The target is a DUF2288 domain-containing protein from Cyanobacteriota.

Target sequence: MGNIHEQLLEELAEVEWSDLIPHAQRDALIVVSDSLNLIEVAEAIAGDRVAQVQNWIGEKLLEKPTQEQLSDWNSHPDNLFNTLIVQPFVLIQAVV

Starting antibody Fv, numbered sequentially along each chain: VH: EVQLVQSGAEVKKPGASVKVSCKASGYSLFFSLMHWVRQAPGQGLEWIGGIEPLFGDIVYRRKFQGRVTMTADTSTSTVYMELSSLRSEDTAVYYCARFGNRIGFDVWGQGTLVTVSS VL: DVQVTQSPSSLSASVGDRVTITCRSSQSLLYLYGINYLSWYLHKPGKAPQLLIYEASKRASGVPDRFSGSGSGTDFTLTISSLQPEDFATYYCMQSRGFPPTFGQGTKVEIK

This is the structural model for those sequences.
Amino acid sequence: MGNIHEQLLEELAEVEWSDLIPHAQRDALIVVSDSLNLIEVAEAIAGDRVAQVQNWIGEKLLEKPTQEQLSDWNSHPDNLFNTLIVQPFVLIQAVV
Amino acid sequence: EVQLVQSGAEVKKPGASVKVSCKASGYSLFFSLMHWVRQAPGQGLEWIGGIEPLFGDIVYRRKFQGRVTMTADTSTSTVYMELSSLRSEDTAVYYCARFGNRIGFDVWGQGTLVTVSS
Amino acid sequence: DVQVTQSPSSLSASVGDRVTITCRSSQSLLYLYGINYLSWYLHKPGKAPQLLIYEASKRASGVPDRFSGSGSGTDFTLTISSLQPEDFATYYCMQSRGFPPTFGQGTKVEIK
């Protein structure tokens, strides 16, 4: 019951952009809006909650990185992201 | 039970195209990366590319860019790979497989033999 | 591309033997979360490849204890502690840290 939630909490990490580049290259990144809880998004994906995830995408709360974001992040490779892997995706959320 | 079932073997002439299907069952195609890997006779495994149906993103190995097209039909839980301008060196068994960056390829289709001969 | 190279290319062994296969990567595979992004596969002719080991050392579901993975960074080992008749196959390592994912050239394990 709390096993997936506790596993996700243990895996949540602050990661520099430079370490996320391989995931961007394989198109695995999902940018999570700062209005959402990263663990809740990860749980929805792990739980196959398709309708909930599609709603967040429709509201622009989950997006692929834009070319402008990627260009900016490549110029600042020390930028930190809260990061959580939920196979096959890597969820990132800018550190505020 | 998670399964990937592929279409049957194909025999093609050089210059033709082939389209291989891969039907997923037992999980949602929306949250998976579906990749294609091939093995030519006497050779190792070679990654071709993959598709991510949730956002519709597609990634091809550069070697195949311009000759391969991958599509997904989520209503039938089926992914397709089409390879055009076939050459004899494209003779191989083609596999679809579910991909994750930490786990690798955890579920594989049974394979589809494509033979390209004059 | 990140290259992974296996050794040996083939070997002959008897049932009950301990078999060791190595995989060397051109770049470190130790990456996010302290994880090595390396997996091992078993492949028999006419059958789909089967995942044996992921994250360098974790056995996939249903894989017997005789299979183990070890190593970190650039050097990895698959060990079969006591070879069984069903283990005669070709084994591949694969890296998934870099893009594209790449396979080793394979190691064929043959009956002596």

All structures, and the effects of substitutions inferred from them, are computed rather than measured.

The first variant carries heavy-chain N101E. In CDR-H3, Asn101 rests against target His23 and hydrogen-bonds to target Gln87. Predicted binding is stronger. Glu101 forms a salt bridge with the target's Arg26, hydrogen-bonds to its His23, and packs against its Ala28 and Val90. Pairing a carboxylate with this arginine and histidine probably explains the gain, and the variant becomes the reference.

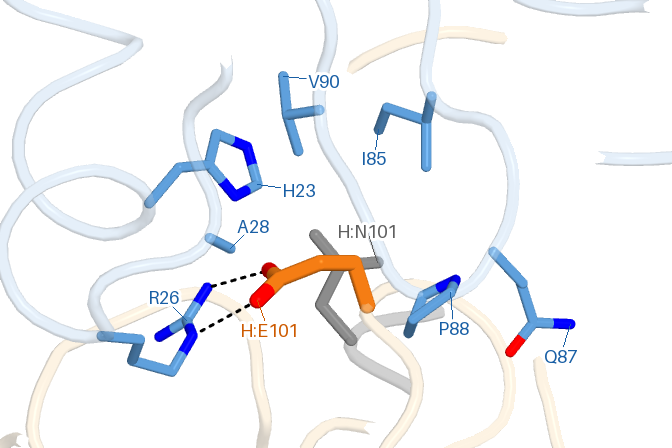
Heavy-chain N101E near target His23, Arg26 and Gln87, with the old side chain gray, the new one orange and target residues blue. Throughout, dashed lines are the polar contacts of just the one model drawn; the discussion ignores those that don't recur across predictions.

Heavy-chain L33Y replaces a CDR-H1 leucine that lies against target Pro88. The substitution is predicted to impair binding. Tyrosine still reaches the proline, but neighboring CDR-H2 loses contacts, including the salt bridge from heavy-chain Glu52 to target Lys64. The larger ring may disturb how that loop sits. Leu33 stays.

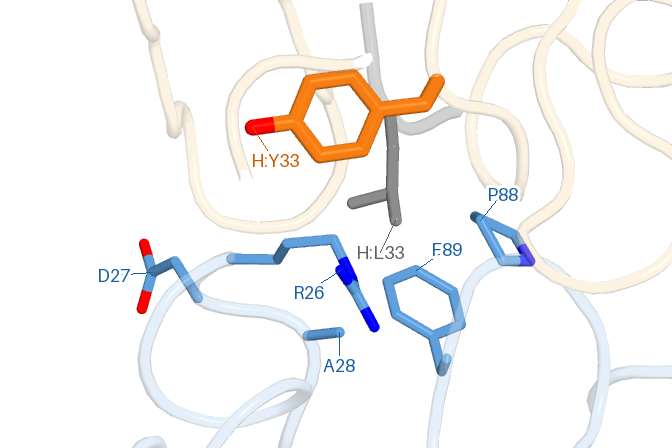
Heavy-chain L33Y beside target Ala28, Pro88 and Phe89.

Heavy-chain E52N removes the CDR-H2 glutamate that pairs with target Lys64 and touches target Phe89. Predicted affinity rises. Asn52 hydrogen-bonds to the backbone of target Asp27, and heavy-chain Leu54 gains contact with target Ile30. A neutral amide can donate a hydrogen bond and may suit the surroundings of Asp27 better than another negative charge. E52N joins N101E in the reference.

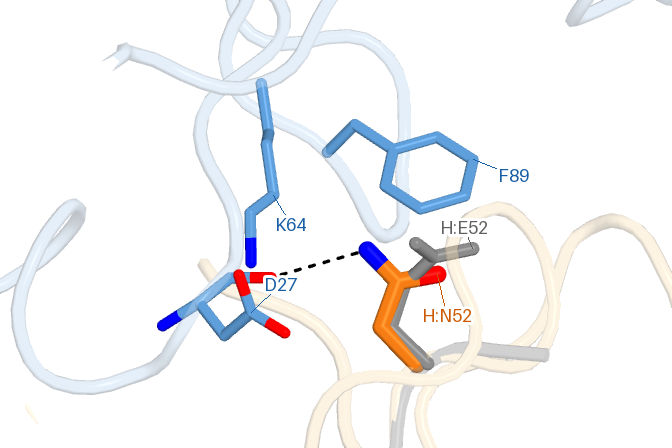
Heavy-chain E52N with target Asp27, Lys64 and Phe89.

In CDR-L1, light-chain Y33N shortens a tyrosine that packs against target Glu11 and Ile85 and hydrogen-bonds to their backbones. Predicted binding is weaker. Asn33 only grazes target Ala13, suggesting that in this background a short polar side chain offers too little in exchange. The tyrosine is retained.

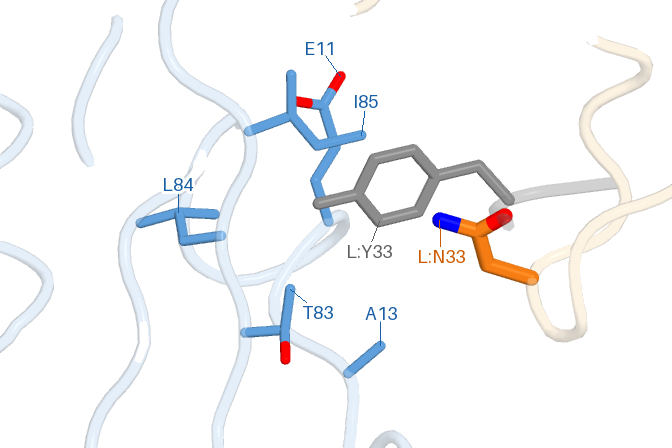
Light-chain Y33N near target Glu11, Ala13 and Ile85.

The next variant combines heavy-chain L33P+R102K with light-chain Y33L. Heavy-chain Leu33 touches target Ala28, Pro88 and Phe89, heavy-chain Arg102 forms a salt bridge with target Glu11, and light-chain Tyr33 lies against target Glu11 and Ile85. Predicted affinity falls sharply. The complex cannot be modelled reliably, so the new contacts are unknown. Proline could distort the heavy-chain backbone, but its effect is not isolated. None of the substitutions is kept.

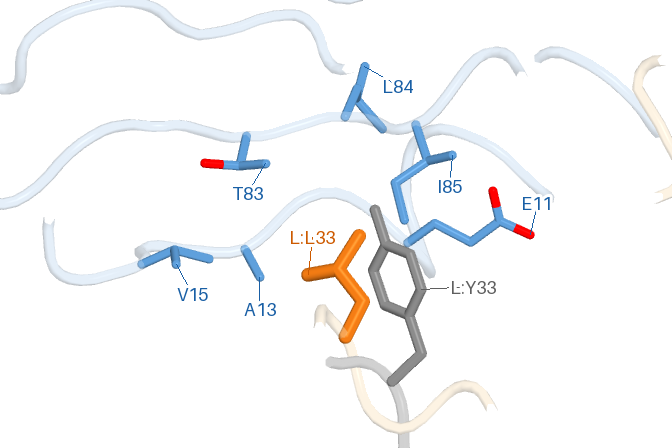
Light-chain Y33L with target Glu11, Val15 and Ile85.

Heavy-chain F31S+E101N is paired with light-chain F99S. Heavy-chain Phe31 sits among target Ile45, Val50, Val53 and Phe89, heavy-chain Glu101 engages target His23 and Arg26, and light-chain Phe99 covers target Gln25 and Arg26. The combination is predicted to be strongly deleterious. No dependable binding orientation emerges, plausibly because aromatic packing and a salt bridge are removed together. The reference is unchanged.

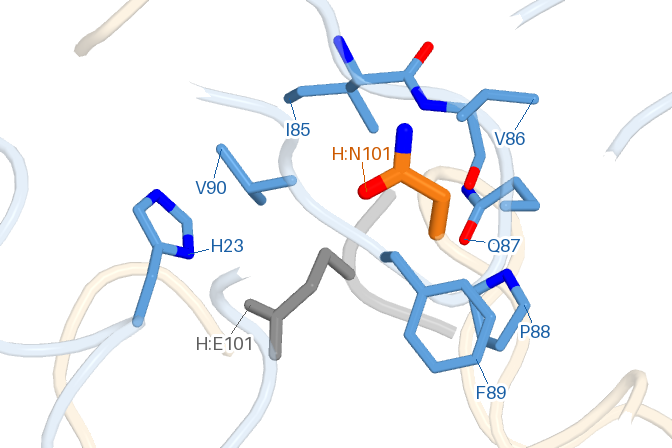
Heavy-chain E101N, with the variant laid onto the earlier design's pose, near target His23, Gln87 and Val90.

Another variant joins heavy-chain L33F+V59Y to light-chain G98Q. Heavy-chain Leu33 contacts target Ala28, Pro88 and Phe89, heavy-chain Val59 touches target Arg26 and Asp27, and the light-chain Gly98 backbone hydrogen-bonds to that arginine. Predicted binding is much weaker. Both new rings preserve the old packing, but Gln98 makes no lasting contact. The hydrogen bonds from heavy-chain Asn52 to target Asp27 and from light-chain Ser96 to target Arg26 also disappear. The added bulk may collectively crowd this region, and the variant is set aside.

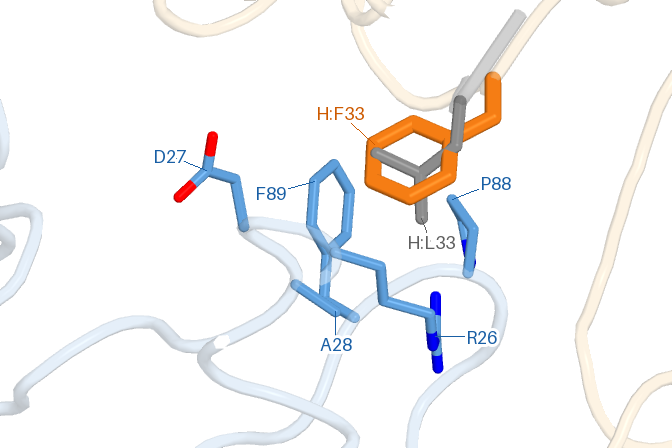
Heavy-chain L33F beside target Ala28, Pro88 and Phe89.

Heavy-chain G100I adds a branched side chain where a CDR-H3 glycine just brushes target Gln87 and Pro88. It is predicted to diminish binding greatly. Ile100 packs against target Gln87, while light-chain contacts around target Arg26 rearrange. These contacts do not readily explain the loss; the loop may need a small residue to hold its shape. Gly100 remains.

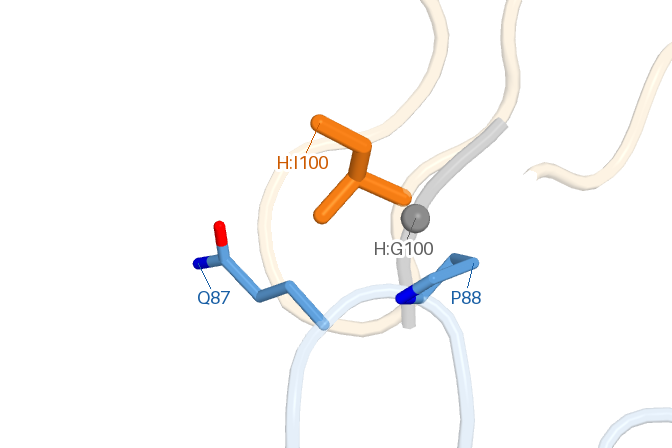
Heavy-chain G100I next to target Gln87 and Pro88.

Heavy-chain I58T alters a CDR-H2 residue in only glancing contact with target Asp27. The substitution is predicted to be neutral. Threonine is just as peripheral, which probably explains why its polarity matters little. It is not carried forward.

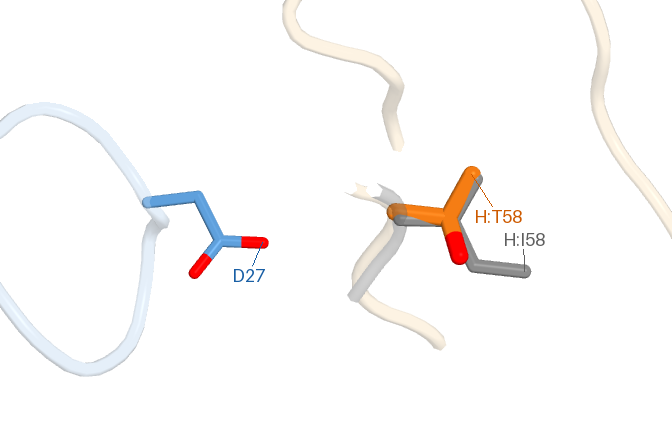
Heavy-chain I58T near target Asp27.

In CDR-L3, light-chain S96K replaces a serine whose backbone hydrogen-bonds to target Arg26. Predicted affinity rises substantially. Lys96 keeps that bond and adds no contact of its own. Elsewhere, heavy-chain Glu101 gains packing against target Pro88 and Phe89, and the heavy-chain Ile103 backbone bonds to target Gln87. The benefit may therefore be indirect, arising from a shift in CDR-H3. This variant becomes the reference.

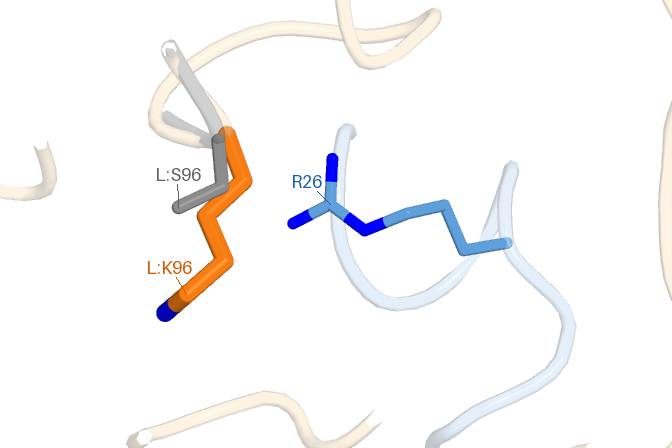
Light-chain S96K beside target Arg26.

Heavy-chain F31L+G100S is combined with light-chain Y33K. Heavy-chain Phe31 covers the patch around target Ile45, Val50 and Val53, heavy-chain Gly100 skims target Gln87 and Pro88, and light-chain Tyr33 engages target Glu11 and Ile85. Predicted binding is about the same. Leu31 retains much of the hydrophobic contact, Ser100 fits against target Gln87 and Pro88, and Lys33 bonds to the backbone of target Glu10. Each change may be tolerated, or gains and losses may cancel. The reference stands.

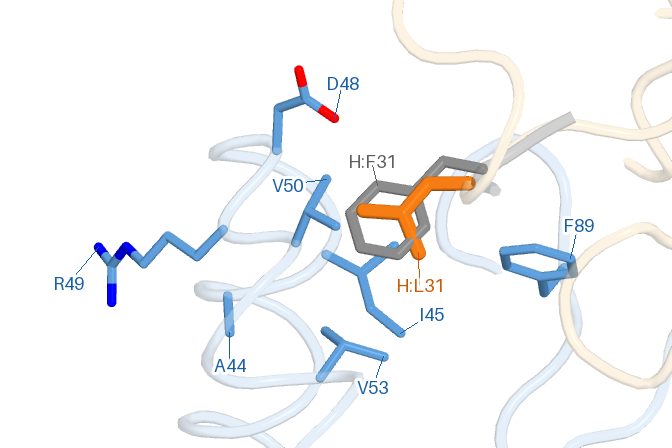
Heavy-chain F31L among target Ile45, Val50, Val53 and Phe89.

Heavy-chain I58A accompanies light-chain Y31L+K96S, which restores the original serine. Heavy-chain Ile58 has no stable target contact, light-chain Tyr31 hydrogen-bonds to target His23 and the target Asp19 backbone, and light-chain Lys96 bonds through its backbone to target Arg26. Together the substitutions are predicted to improve binding. Leu31 packs along the target helix at Asp19, Pro22 and His23, Ser96 keeps the backbone bond, and Ala58 stays peripheral. The leucine's nonpolar fit is a plausible cause, though no variant isolates it. All three substitutions enter the reference.

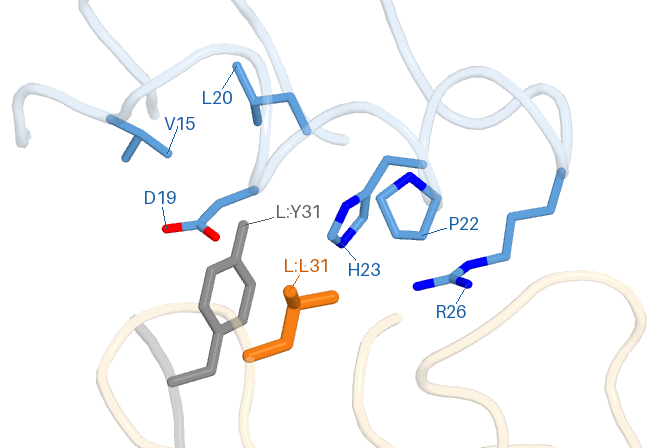
Light-chain Y31L with target Asp19, Pro22 and His23.

Heavy-chain F31D puts an acid in place of the ring that contacts target Ile45, Asp48, Arg49, Val50, Val53 and Phe89. Predicted affinity falls steeply. Asp31 loses this packing and lies close to target Asp48, so lost hydrophobic contact and charge repulsion probably both contribute. Leucine, tolerated in an earlier combination, is nonpolar and uncharged. Phe31 is kept.

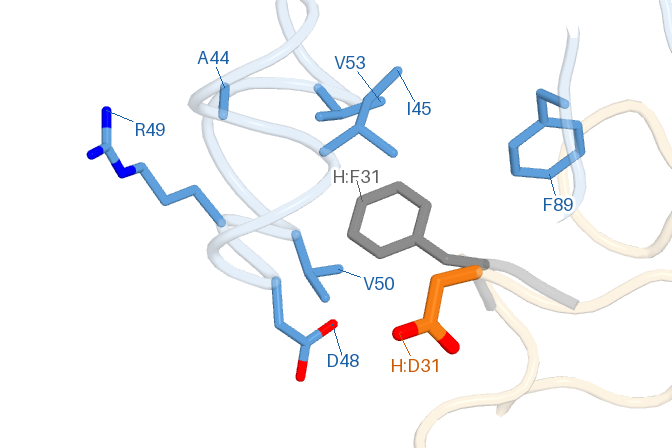
Heavy-chain F31D among target Ile45, Asp48, Val50 and Val53.

Light-chain Y33K now appears alone. In this reference, Tyr33 bonds to the backbone of target Glu11 and touches target Ala13 and Ile85. Predicted affinity is essentially unchanged. Lysine preserves the bond and packs against Glu11, so its long side chain may be an adequate stand-in. The reference keeps tyrosine.

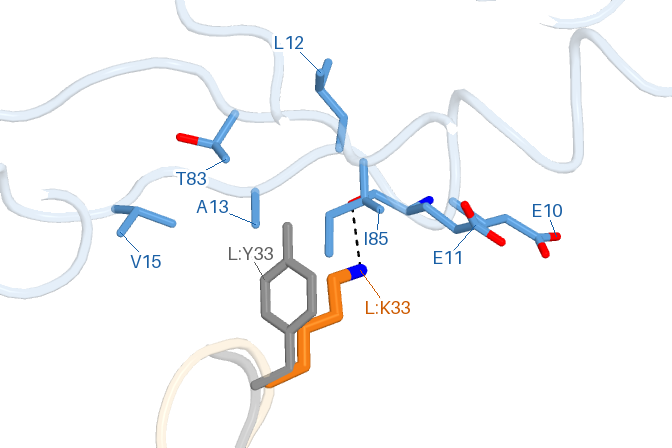
Light-chain Y33K near target Glu11, Ala13 and Ile85.

Light-chain F99I exchanges the CDR-L3 ring lying against target Gln25 and Arg26 for an aliphatic side chain. The predicted effect is neutral. Isoleucine covers the same residues, suggesting that nonpolar bulk suffices here. The substitution is not adopted.

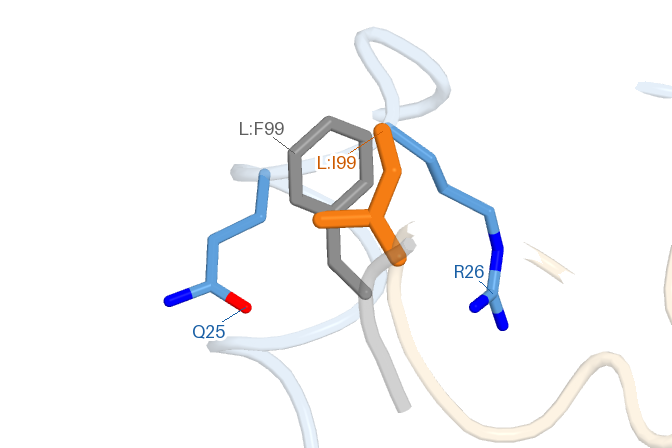
Light-chain F99I beside target Gln25 and Arg26.

Light-chain Y33L, on its own, replaces the tyrosine contacting target Glu11, Ala13 and Ile85. Predicted binding holds about level. Leu33 loses the hydrogen bond and only brushes target Ala13 and Ile85, so the tyrosine's contacts appear dispensable in this reference. The earlier penalty for asparagine may reflect its different background or its short polar side chain; the contacts do not settle which. Tyr33 stays.

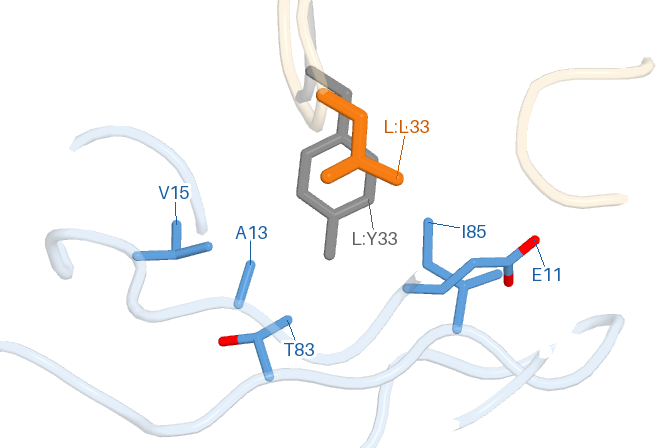
Light-chain Y33L near target Glu11, Ala13 and Ile85.

The best design overall carries heavy-chain E52N+I58A+N101E and light-chain Y31L. Its interface is modelled with confidence, and its predicted binding is much stronger than that of the starting antibody.

Best design: VH: EVQLVQSGAEVKKPGASVKVSCKASGYSLFFSLMHWVRQAPGQGLEWIGGINPLFGDAVYRRKFQGRVTMTADTSTSTVYMELSSLRSEDTAVYYCARFGERIGFDVWGQGTLVTVSS VL: DVQVTQSPSSLSASVGDRVTITCRSSQSLLLLYGINYLSWYLHKPGKAPQLLIYEASKRASGVPDRFSGSGSGTDFTLTISSLQPEDFATYYCMQSRGFPPTFGQGTKVEIK

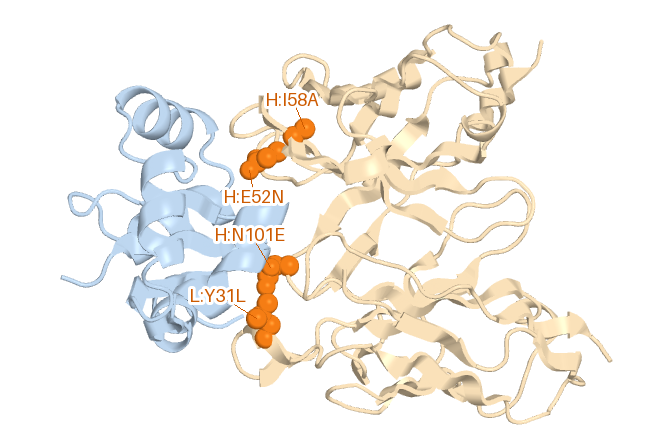
The whole final complex, with the target pale blue, the binder pale orange and side chains that differ from the start as orange spheres.

Against this target, the predictions favor a sizeable hydrophobic residue at heavy-chain position 31, covering target Ile45, Val50, Val53 and Phe89. Heavy-chain Leu33, Leu54 and Phe55 extend the nonpolar contact to target Pro88, Ile30 and Ile57, although the latter two positions are not varied. Among polar residues, the predictions favor glutamate at heavy-chain 101, near target His23 and Arg26, and asparagine at heavy-chain 52, facing the target Asp27 backbone. The light chain holds target Arg26 through CDR-L3 backbone hydrogen bonds and a nonpolar residue at position 99, while its Leu31, favored as part of a combination, lies along the target helix.

The predictions argue against an acid at heavy-chain 31, a bulky branched residue at heavy-chain 100, tyrosine at heavy-chain 33, and several enlargements at once around target Arg26 and Asp27. Light-chain position 33 is more permissive: tyrosine, lysine and leucine give similar predicted binding in the best design, although asparagine is disfavored in an earlier background.